# Fitting a nanobody to TFB5

The surface this nanobody covers on TFB5 has two parts: an exposed strand at the start of the chain, lined with hydrophobic side chains, and an acidic patch beside it. TFB5, here from a protostome, is a small subunit of the general transcription and DNA repair factor IIH. All structures and binding effects described here come from prediction, with none measured in a lab.

Target sequence: MVYVLKGVLVECDPPMKQLLLKLNETKALGETFVLSDLDDSHLFIDSRFVKALQDKIDETMDKIHFPLEASNLESFN

Starting nanobody: DVQLVESGGGLVQPGGSLRLSCAASGDVSGIVLMGWYRQAPGKQRELVATINGRGRTNYADSVKGRFTISRDNAKNTVYLQMNSLRPEDTAVYYCNAYKLVSRTILEEYWGQGTLVTVSS

Predicted starting complex, target first:
């Protein structure tokens, strides 16, 4: 017997999987997108959210260290 | 179409070992993940171990350090080496496979199961 699943298979390291599950649980993209949690390093996700999810991941990975005490303070000196 | 055939089940004493095999046949191109699940009487089916096309493995906490999933170089057959067996490992063991048919279509296949009984 064969079961057909529609979506995208994603292999992910534990930190990435936890991020994806958190985004799914909190509906950070508007609704849930995890179709199946297959194992500790694989998820099956809704293909409609792949681009938005990739953008969110890229944002997280491109952090800029910006000390609050020193950041954006300019002297008109 | 993929067919999965499990073998290697049987009766073994506690502390013993068994090696399960799962042979995949038919249109096996596109298989990206294979694994073992088990179902004990009166319990729900649970994940035991998986292996993907890159060789990455995952294990349930209850079997870590005792069970090892592997595959041969032909990549059509996976094995589950079960060491230090306990009565709690008694279950029907099912092989499964996920086949990627297209970017957005995944087929899930199951074998018919092989019985493992751990008893003195």
């Amino acid at each position: 017997m064969v079961y057909v699943l529609k979506g995208v298979l994603v292999e992910c390291d534990p930190p990435m999987k936890q991020l994806l599950l958190k985004l799914n649980e909190t509906k950070a993209l508007g609704e849930t997108f995890v179709l199946s949690d297959l194992d500790d390093s694989h998820l099956f996700i809704d293909s409609r959210f792949v681009k938005a999810l990739q953008d969110k991941i890229d944002e997280t990975m491109d952090k800029i260290h910006f000390p609050l005490e020193a950041s954006n303070l300019e002297s008109f000196n | 179409d993929v067919q999965l055939v499990e073998s290697g089940g049987g009766l073994v004493q506690p502390g013993g070992s068994l090696r399960l095999s799962c042979a995949a046949s038919g249109d096996v191109s596109g298989i990206v993940l294979m694994g073992w699940y088990r179902q004990a009487p009166g319990k729900q089916r649970e994940l035991v171990a998986t292996i993907n096309g890159r060789g990455r493995t995952n294990y349930a906490d209850s079997v870590k350090g005792r069970f090892t999933i592997s595959r041969d170089n032909a990549k059509n057959t996976v094995y589950l080496q079960m060491n230090s067996l306990r009565p709690e490992d008694t279950a029907v063991y099912y092989c499964n496979a996920y086949k990627l048919v297209s970017r957005t279509i995944l087929e899930e296949y199951w074998g018919q199961g092989t019985l493992v009984t751990v008893s003195s």

Numbering is sequential along each chain, with no antibody scheme. At the start, the binder's CDR3 loop pairs its backbone with the target's Tyr3, Leu5 and Gly7, while CDR2 reaches the target's Glu11, Asp13 and Asp39. Mutations are always in the binder, and each variant is compared with its parent, the best design so far.

## Tyr98Phe + Glu107Asp

Against the parent, Tyr98Phe + Glu107Asp likely loses on binding, by a wide margin. In the parent's CDR3, Tyr98 rests against the target's Leu38, and Glu107 against its Val2. One mutation removes a hydroxyl and the other shortens a side chain. The variant has no reliable pose, so its contacts cannot say which matters.

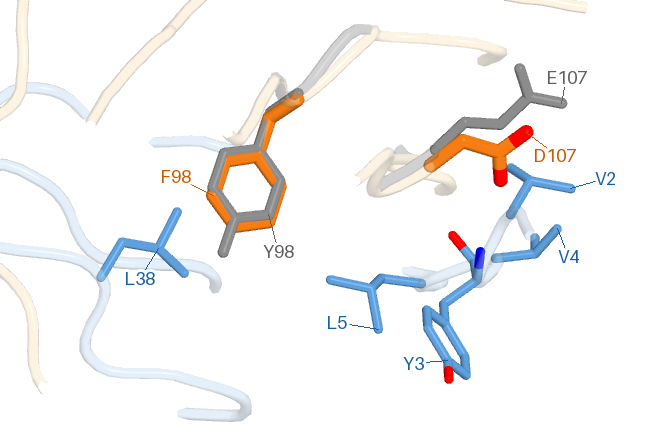
Tyr98Phe + Glu107Asp near the target's Val2 and Leu38, with old side chains in gray, new ones in orange and target residues in blue. In every panel, a dashed line is a polar contact in that particular model; only those that persist from model to model count as bonds in the text.

## Glu107Thr

Glu107Thr versus the parent: predicted weaker. Glutamate has a short hydrocarbon stem that can lie against the target's Val2. Threonine, like aspartate, may lack that reach, though the uncertain pose leaves this a guess.

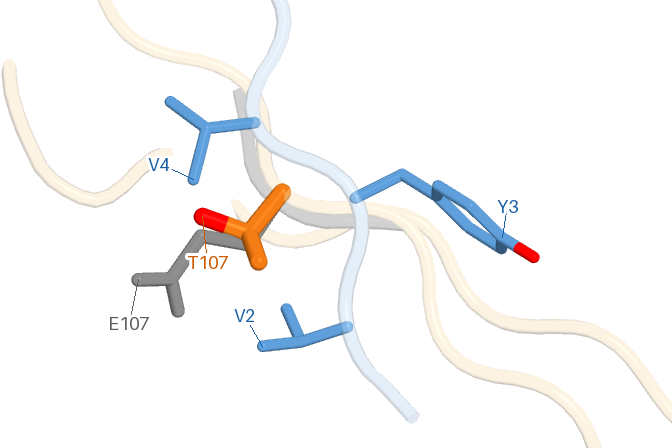
Glu107Thr, laid onto the parent's pose beside the target's Val2, Tyr3 and Val4.

## Arg56Phe + Glu108Trp

With Arg56Phe + Glu108Trp, predicted binding comes out weaker than the parent's. In CDR2, Arg56 forms salt bridges with the target's Glu11 and Asp13, which phenylalanine cannot do. In CDR3, Glu108 bonds to the target's Tyr3 through its backbone, which tryptophan could in principle preserve. Lost charge is a plausible cause, but no dependable complex emerges.

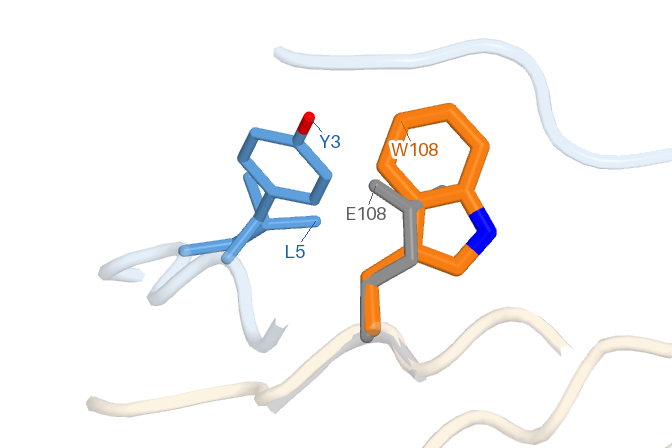
Glu108Trp, laid onto the parent's pose near the target's Tyr3 and Leu5.

## Leu33Phe + Arg56Ser + Tyr109Phe

The model says Leu33Phe + Arg56Ser + Tyr109Phe weakens the interface. CDR1's Leu33, which leans on the target's His42, becomes bulkier. Arg56 again loses its charge, and CDR3's Tyr109, against the target's Val2, loses its hydroxyl. The pose is unresolved, and any of these could contribute.

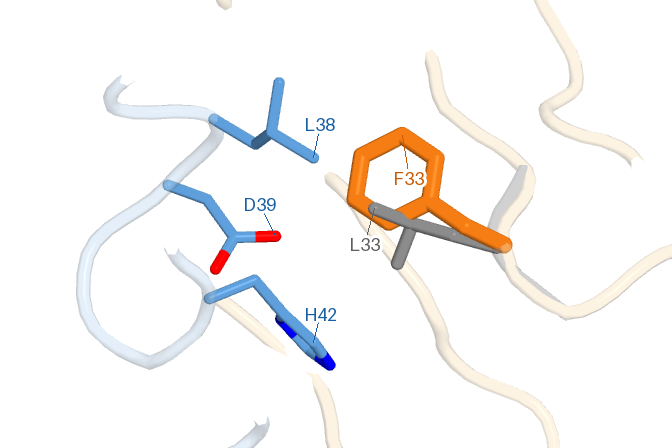
Leu33Phe, laid onto the parent's pose near the target's Leu38, Asp39 and His42.

## Leu33Pro + Leu106Phe

Owing to Leu33Pro + Leu106Phe, the complex is expected to weaken sharply. The binder's Leu106 pairs its backbone with the target's Leu5 and nestles against Leu5 and Phe44. A ring there demands more room, while proline at 33 removes a backbone hydrogen-bond donor and may distort CDR1. No trustworthy pose tests either idea.

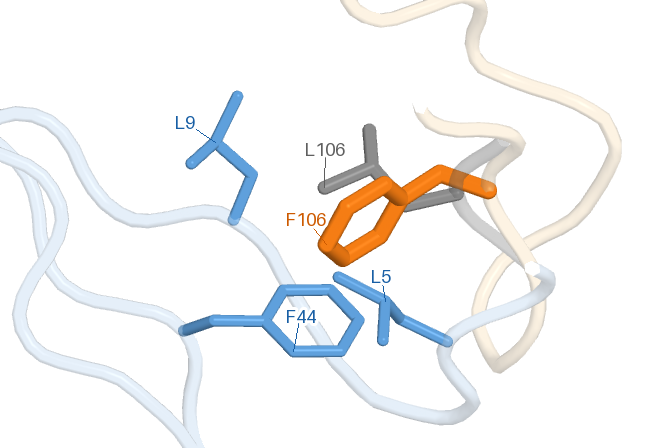
Leu106Phe, laid onto the parent's pose among the target's Leu5, Leu9 and Phe44.

## Leu33Ser + Thr50His

Against the parent, Leu33Ser + Thr50His likely ties on binding. Ser33 gives up the target's His42 and only grazes Leu38 and Phe76. In CDR2, His50 has no lasting contact where threonine hydrogen-bonded to the target's Asp39.

Other contacts may compensate: the binder's Val32 finds the target's Leu73, and Arg56 forms a salt bridge with Asp40. The parent stays.

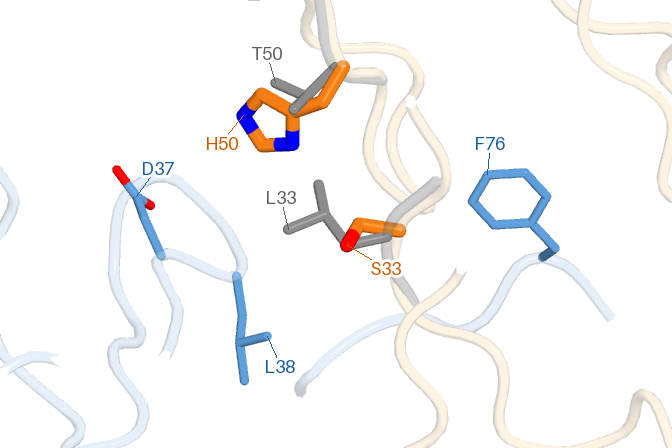
Leu33Ser + Thr50His near the target's Asp37, Leu38 and Phe76.

## Arg103Lys + Leu106Phe

Arg103Lys + Leu106Phe versus the parent: predicted equivalent. In CDR3, Arg103 only brushes the target's Gly7 and Val8, whereas lysine settles against Ala70. Phe106 keeps the backbone bond to the target's Leu5 and touches Leu9 and Phe44, so a ring can fit here. The binder's Val32 and Arg54 also reach the target's tail around Glu74, but with no net gain the parent remains.

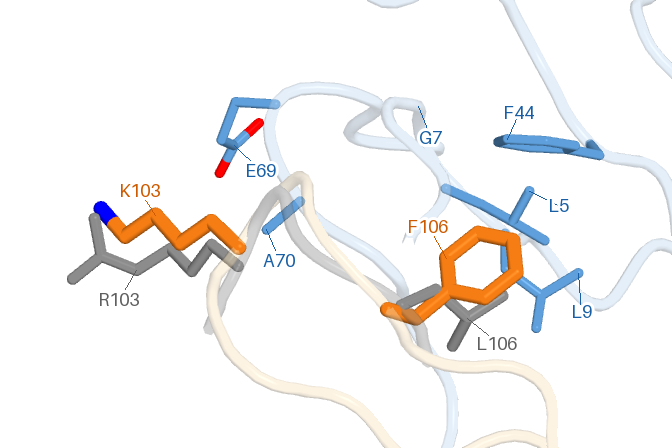
Arg103Lys + Leu106Phe with the target's Leu5, Leu9, Phe44 and Ala70.

## Thr50Ile + Leu106Val + Tyr109Arg

With Thr50Ile + Leu106Val + Tyr109Arg, predicted binding comes out far weaker than the parent's. Isoleucine cannot make threonine's side-chain hydrogen bond to the target's Asp39. Valine offers less bulk to the target's Leu5 and Phe44, and arginine puts a charge beside its Val2. The variant cannot be placed reliably, and no single mutation can be blamed.

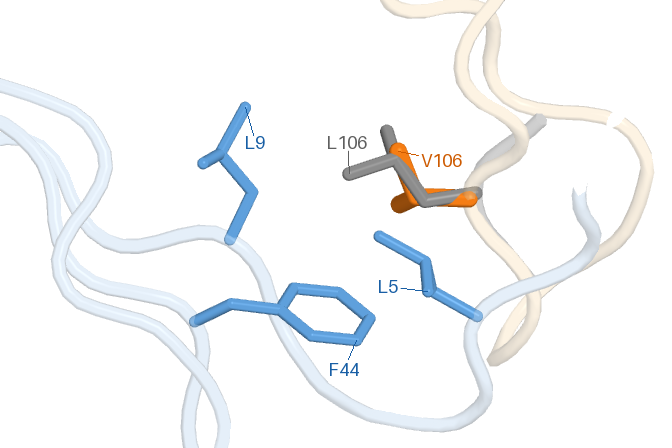
Leu106Val, laid onto the parent's pose near the target's Leu5, Leu9 and Phe44.

## Thr104Leu

The model says Thr104Leu weakens the interface. CDR3's Thr104 makes a backbone hydrogen bond with the target's Gly7. Leucine has the same backbone atoms, so that contact does not explain the loss, and the new pose is uncertain.

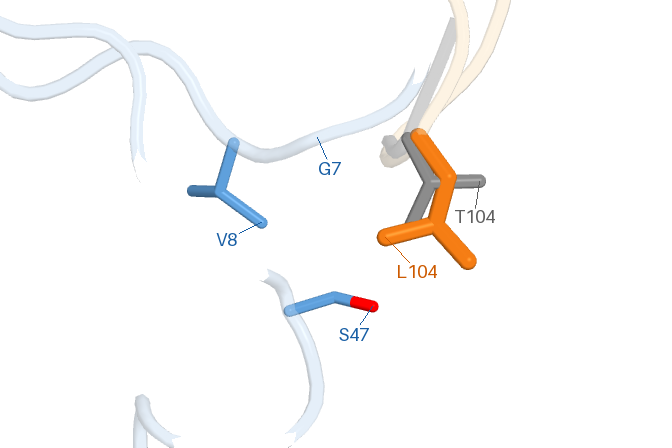
Thr104Leu, laid onto the parent's pose near the target's Gly7, Val8 and Ser47.

## Thr104Ala

Owing to Thr104Ala, the complex is expected to weaken, again without a clear pose. Since larger and smaller replacements both lose, bulk alone is a poor explanation. Threonine favors extended backbones and may help hold CDR3 in shape opposite the target's Gly7.

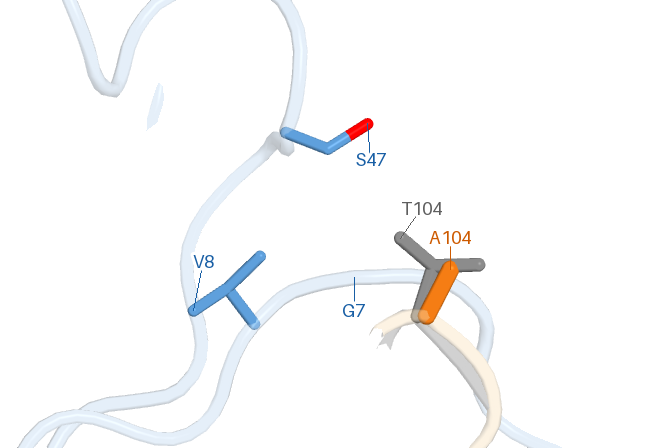
Thr104Ala, laid onto the parent's pose near the target's Gly7, Val8 and Ser47.

## Leu33Phe + Asn52Ser + Tyr109His

Against the parent, Leu33Phe + Asn52Ser + Tyr109His likely loses on binding. CDR2's Asn52 hydrogen-bonds to the target's Glu11 and His42, a span serine may not cover. The other mutations put a ring beside the target's His42 and a smaller, more polar ring beside its Val2. Without a settled pose, their effects cannot be separated.

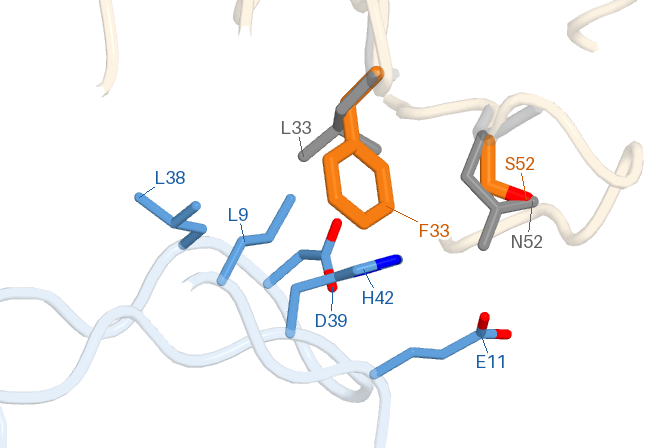
Leu33Phe + Asn52Ser, laid onto the parent's pose near the target's Glu11, Asp39 and His42.

## Leu106Phe + Glu108Met

Leu106Phe + Glu108Met versus the parent: predicted much weaker, with no convincing pose. Both positions pair their backbones with the target's strand, at Leu5 and Tyr3 respectively. Phe106 was tolerated alongside Lys103, which casts some suspicion on Met108, but the combination itself could be responsible.

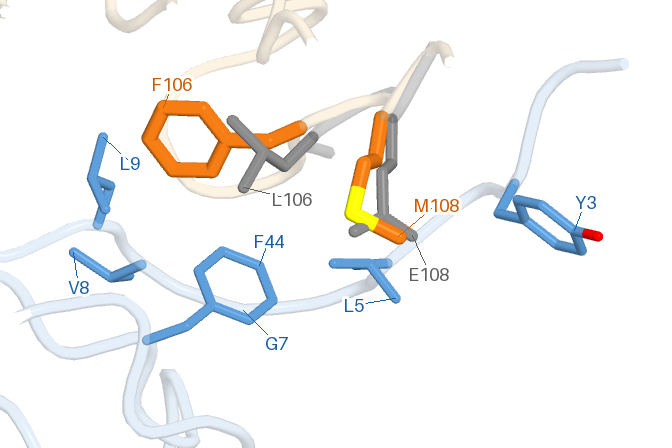
Leu106Phe + Glu108Met, laid onto the parent's pose along the target's Tyr3, Leu5 and Phe44.

## Ile51Val

With Ile51Val, predicted binding comes out stronger than the parent's. This CDR2 isoleucine has no steady target contact, and valine only skims the target's Phe76. The larger changes lie elsewhere: the binder's Val32 gains the target's Leu38 and Leu73, while Leu33 leaves His42 and Thr50 loses its bond to Asp39.

Removing one methyl group may let the loops settle differently, favoring hydrophobic contact with the target's tail. This variant becomes the parent.

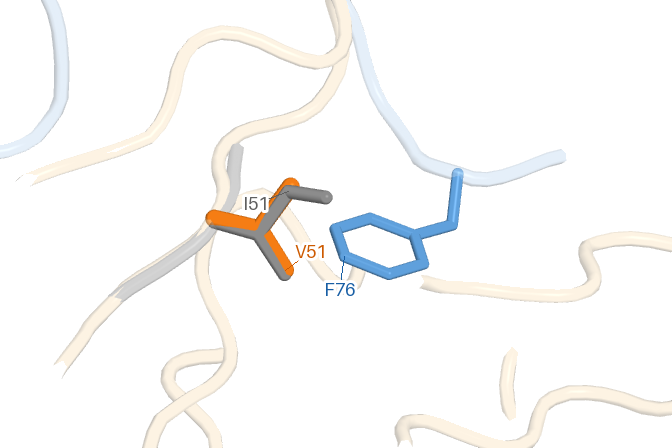
Ile51Val near the target's Phe76.

## Gly30Asn + Val32Met + Leu33Val

The model says Gly30Asn + Val32Met + Leu33Val strengthens the interface. All lie in CDR1. Asn30, like glycine, just skirts the target's Ser75. Met32 keeps valine's contacts with the target's Leu38, Leu73 and Ser75, while Val33 withdraws from Leu38 and lightly meets Ser36, Asp37 and Phe76.

The binder's Leu100 now reaches the target's Leu38 and Ala70, and its framework Val78 meets Phe76. A better hydrophobic fit may explain the gain, which belongs to the set. All three carry forward.

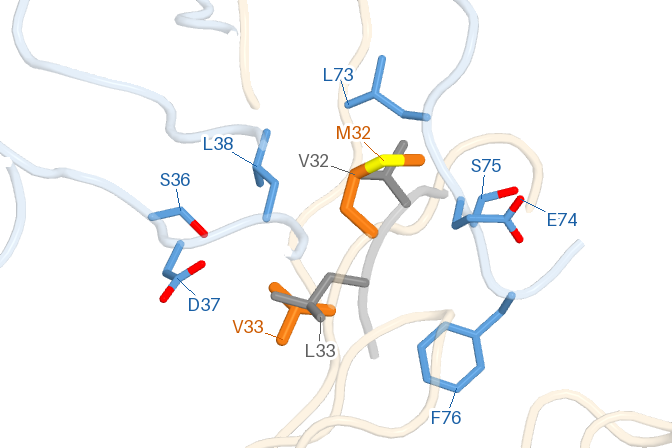
Val32Met + Leu33Val among the target's Ser36, Leu38, Leu73, Ser75 and Phe76.

## Leu106Ile

Owing to Leu106Ile, the complex is expected to weaken greatly. Isoleucine keeps the backbone bond to the target's Leu5 and the contacts with Leu5 and Phe44. However, the binder's Leu100 loses the target's Leu9, Leu38 and Leu73. Isoleucine's particular shape may shift CDR3 enough to unseat that residue.

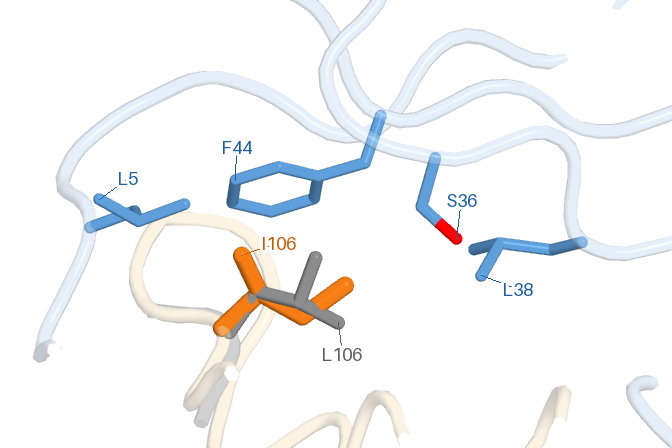
Leu106Ile with the target's Leu5, Ser36, Leu38 and Phe44.

## Val33Ile + Arg54Lys

Against the parent, Val33Ile + Arg54Lys likely loses on binding. Ile33 makes the same glancing contacts as valine. In CDR2, Lys54 still lies against the target's Glu74 but lacks arginine's salt bridge, and the binder's Ile31 loses its side-chain contact with the target's Phe76. Both losses suggest a looser hold on the tail.

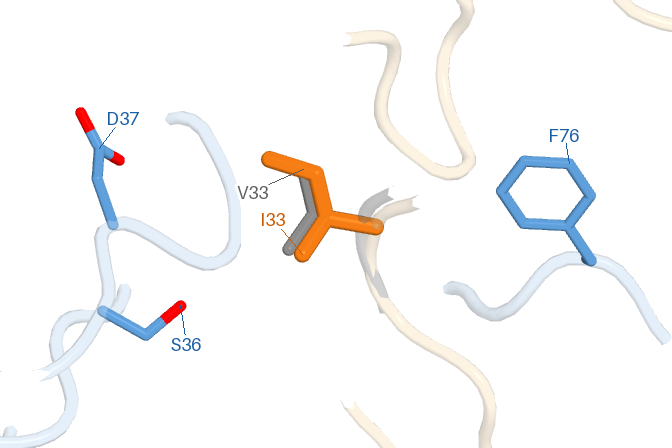
Val33Ile near the target's Ser36, Asp37 and Phe76.

## Tyr98His + Leu106Val

Tyr98His + Leu106Val versus the parent: predicted stronger. Tyr98 by now rests on the target's Ser36, and histidine keeps that contact while adding a hydrogen bond. Val106 preserves leucine's contacts with the target's Leu5 and Phe44, so branching next to the backbone cannot alone explain isoleucine's result.

The new bond may help, though neither mutation is isolated, and the binder's Val28 and Ile31 lose contacts with the target's tail. Both mutations are kept.

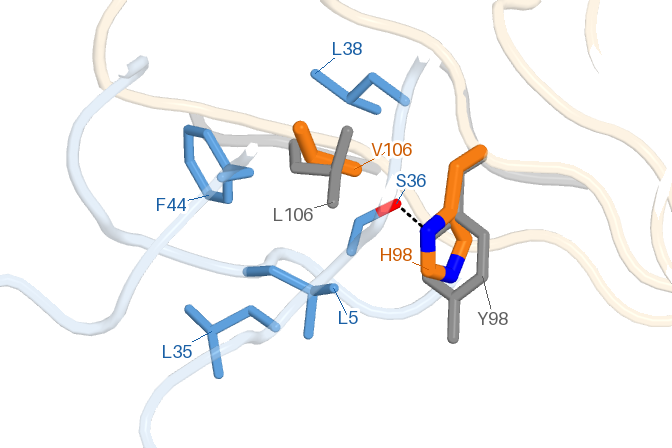
Tyr98His + Leu106Val with the target's Leu5, Ser36, Leu38 and Phe44.

## Val28Leu + Glu107Leu

With Val28Leu + Glu107Leu, predicted binding comes out stronger than the parent's. In CDR1, Leu28 just reaches the target's Asn77, where valine has no steady contact. Leu107 lies against the target's Val4, whereas glutamate met Val2. A sizable nonpolar side chain plausibly suits this hydrophobic strand, though the credit is shared. The pair joins the parent.

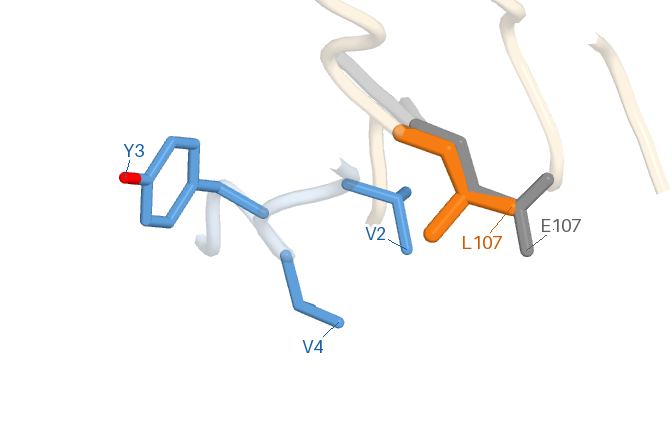
Glu107Leu beside the target's Val2, Tyr3 and Val4.

## Ile31Arg

The model says Ile31Arg severely weakens the interface. In this parent, CDR1's Ile31 again holds the target's Phe76 by both a backbone hydrogen bond and side-chain contact. Arginine keeps neither, and the binder's Met32 and Asn52 also lose their grip on the target's Leu38 and Asp40. A long, charged side chain appears to be a poor substitute at this hydrophobic anchor.

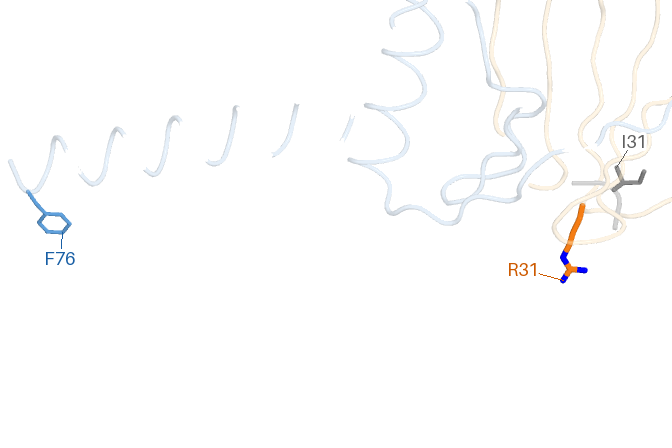
Ile31Arg near the target's Phe76.

## The final design

The best design carries Val28Leu + Gly30Asn + Val32Met + Leu33Val + Ile51Val + Tyr98His + Leu106Val + Glu107Leu. Its modelled interface is confident, and it is predicted to bind far better than the start.

Final nanobody: DVQLVESGGGLVQPGGSLRLSCAASGDLSNIMVMGWYRQAPGKQRELVATVNGRGRTNYADSVKGRFTISRDNAKNTVYLQMNSLRPEDTAVYYCNAHKLVSRTIVLEYWGQGTLVTVSS

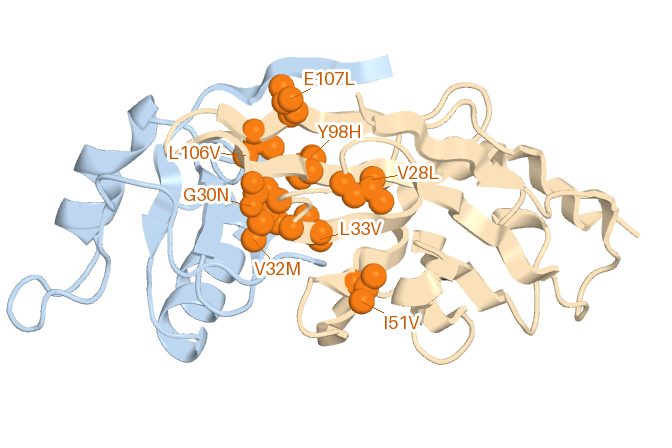
The final complex, with the target in pale blue, the binder in pale orange and side chains that differ from the start as orange spheres.

## What TFB5 wants from a binder

The predictions favor a binder strand running along the target's N-terminus, with residues 103, 104, 106, 108 and 110 making backbone bonds to the target's Leu9, Gly7, Leu5, Tyr3 and Met1. They favor threonine at 104 and nonpolar side chains at 106 and 107, with valine and leucine in the best design. Aromatic Tyr109 and Trp110 cover the target's Val2 and Tyr3.

They also favor a hydrophobic hold on the target's tail: binder Ile31 against Phe76, and Met32 and Leu100 against Leu38 and Leu73. The smaller valine at 51 appears to support this arrangement. Polar partners complete it, with binder His98 bonding to the target's Ser36, Asn52 and Arg56 to Asp40, and Arg54 lying against Glu74.

The clearest things to avoid, each computed to weaken binding on its own, are arginine at 31, isoleucine at 106, leucine or alanine at 104, and threonine at 107. Variants replacing the arginines at 54 or 56 also fare worse, though always with other mutations present.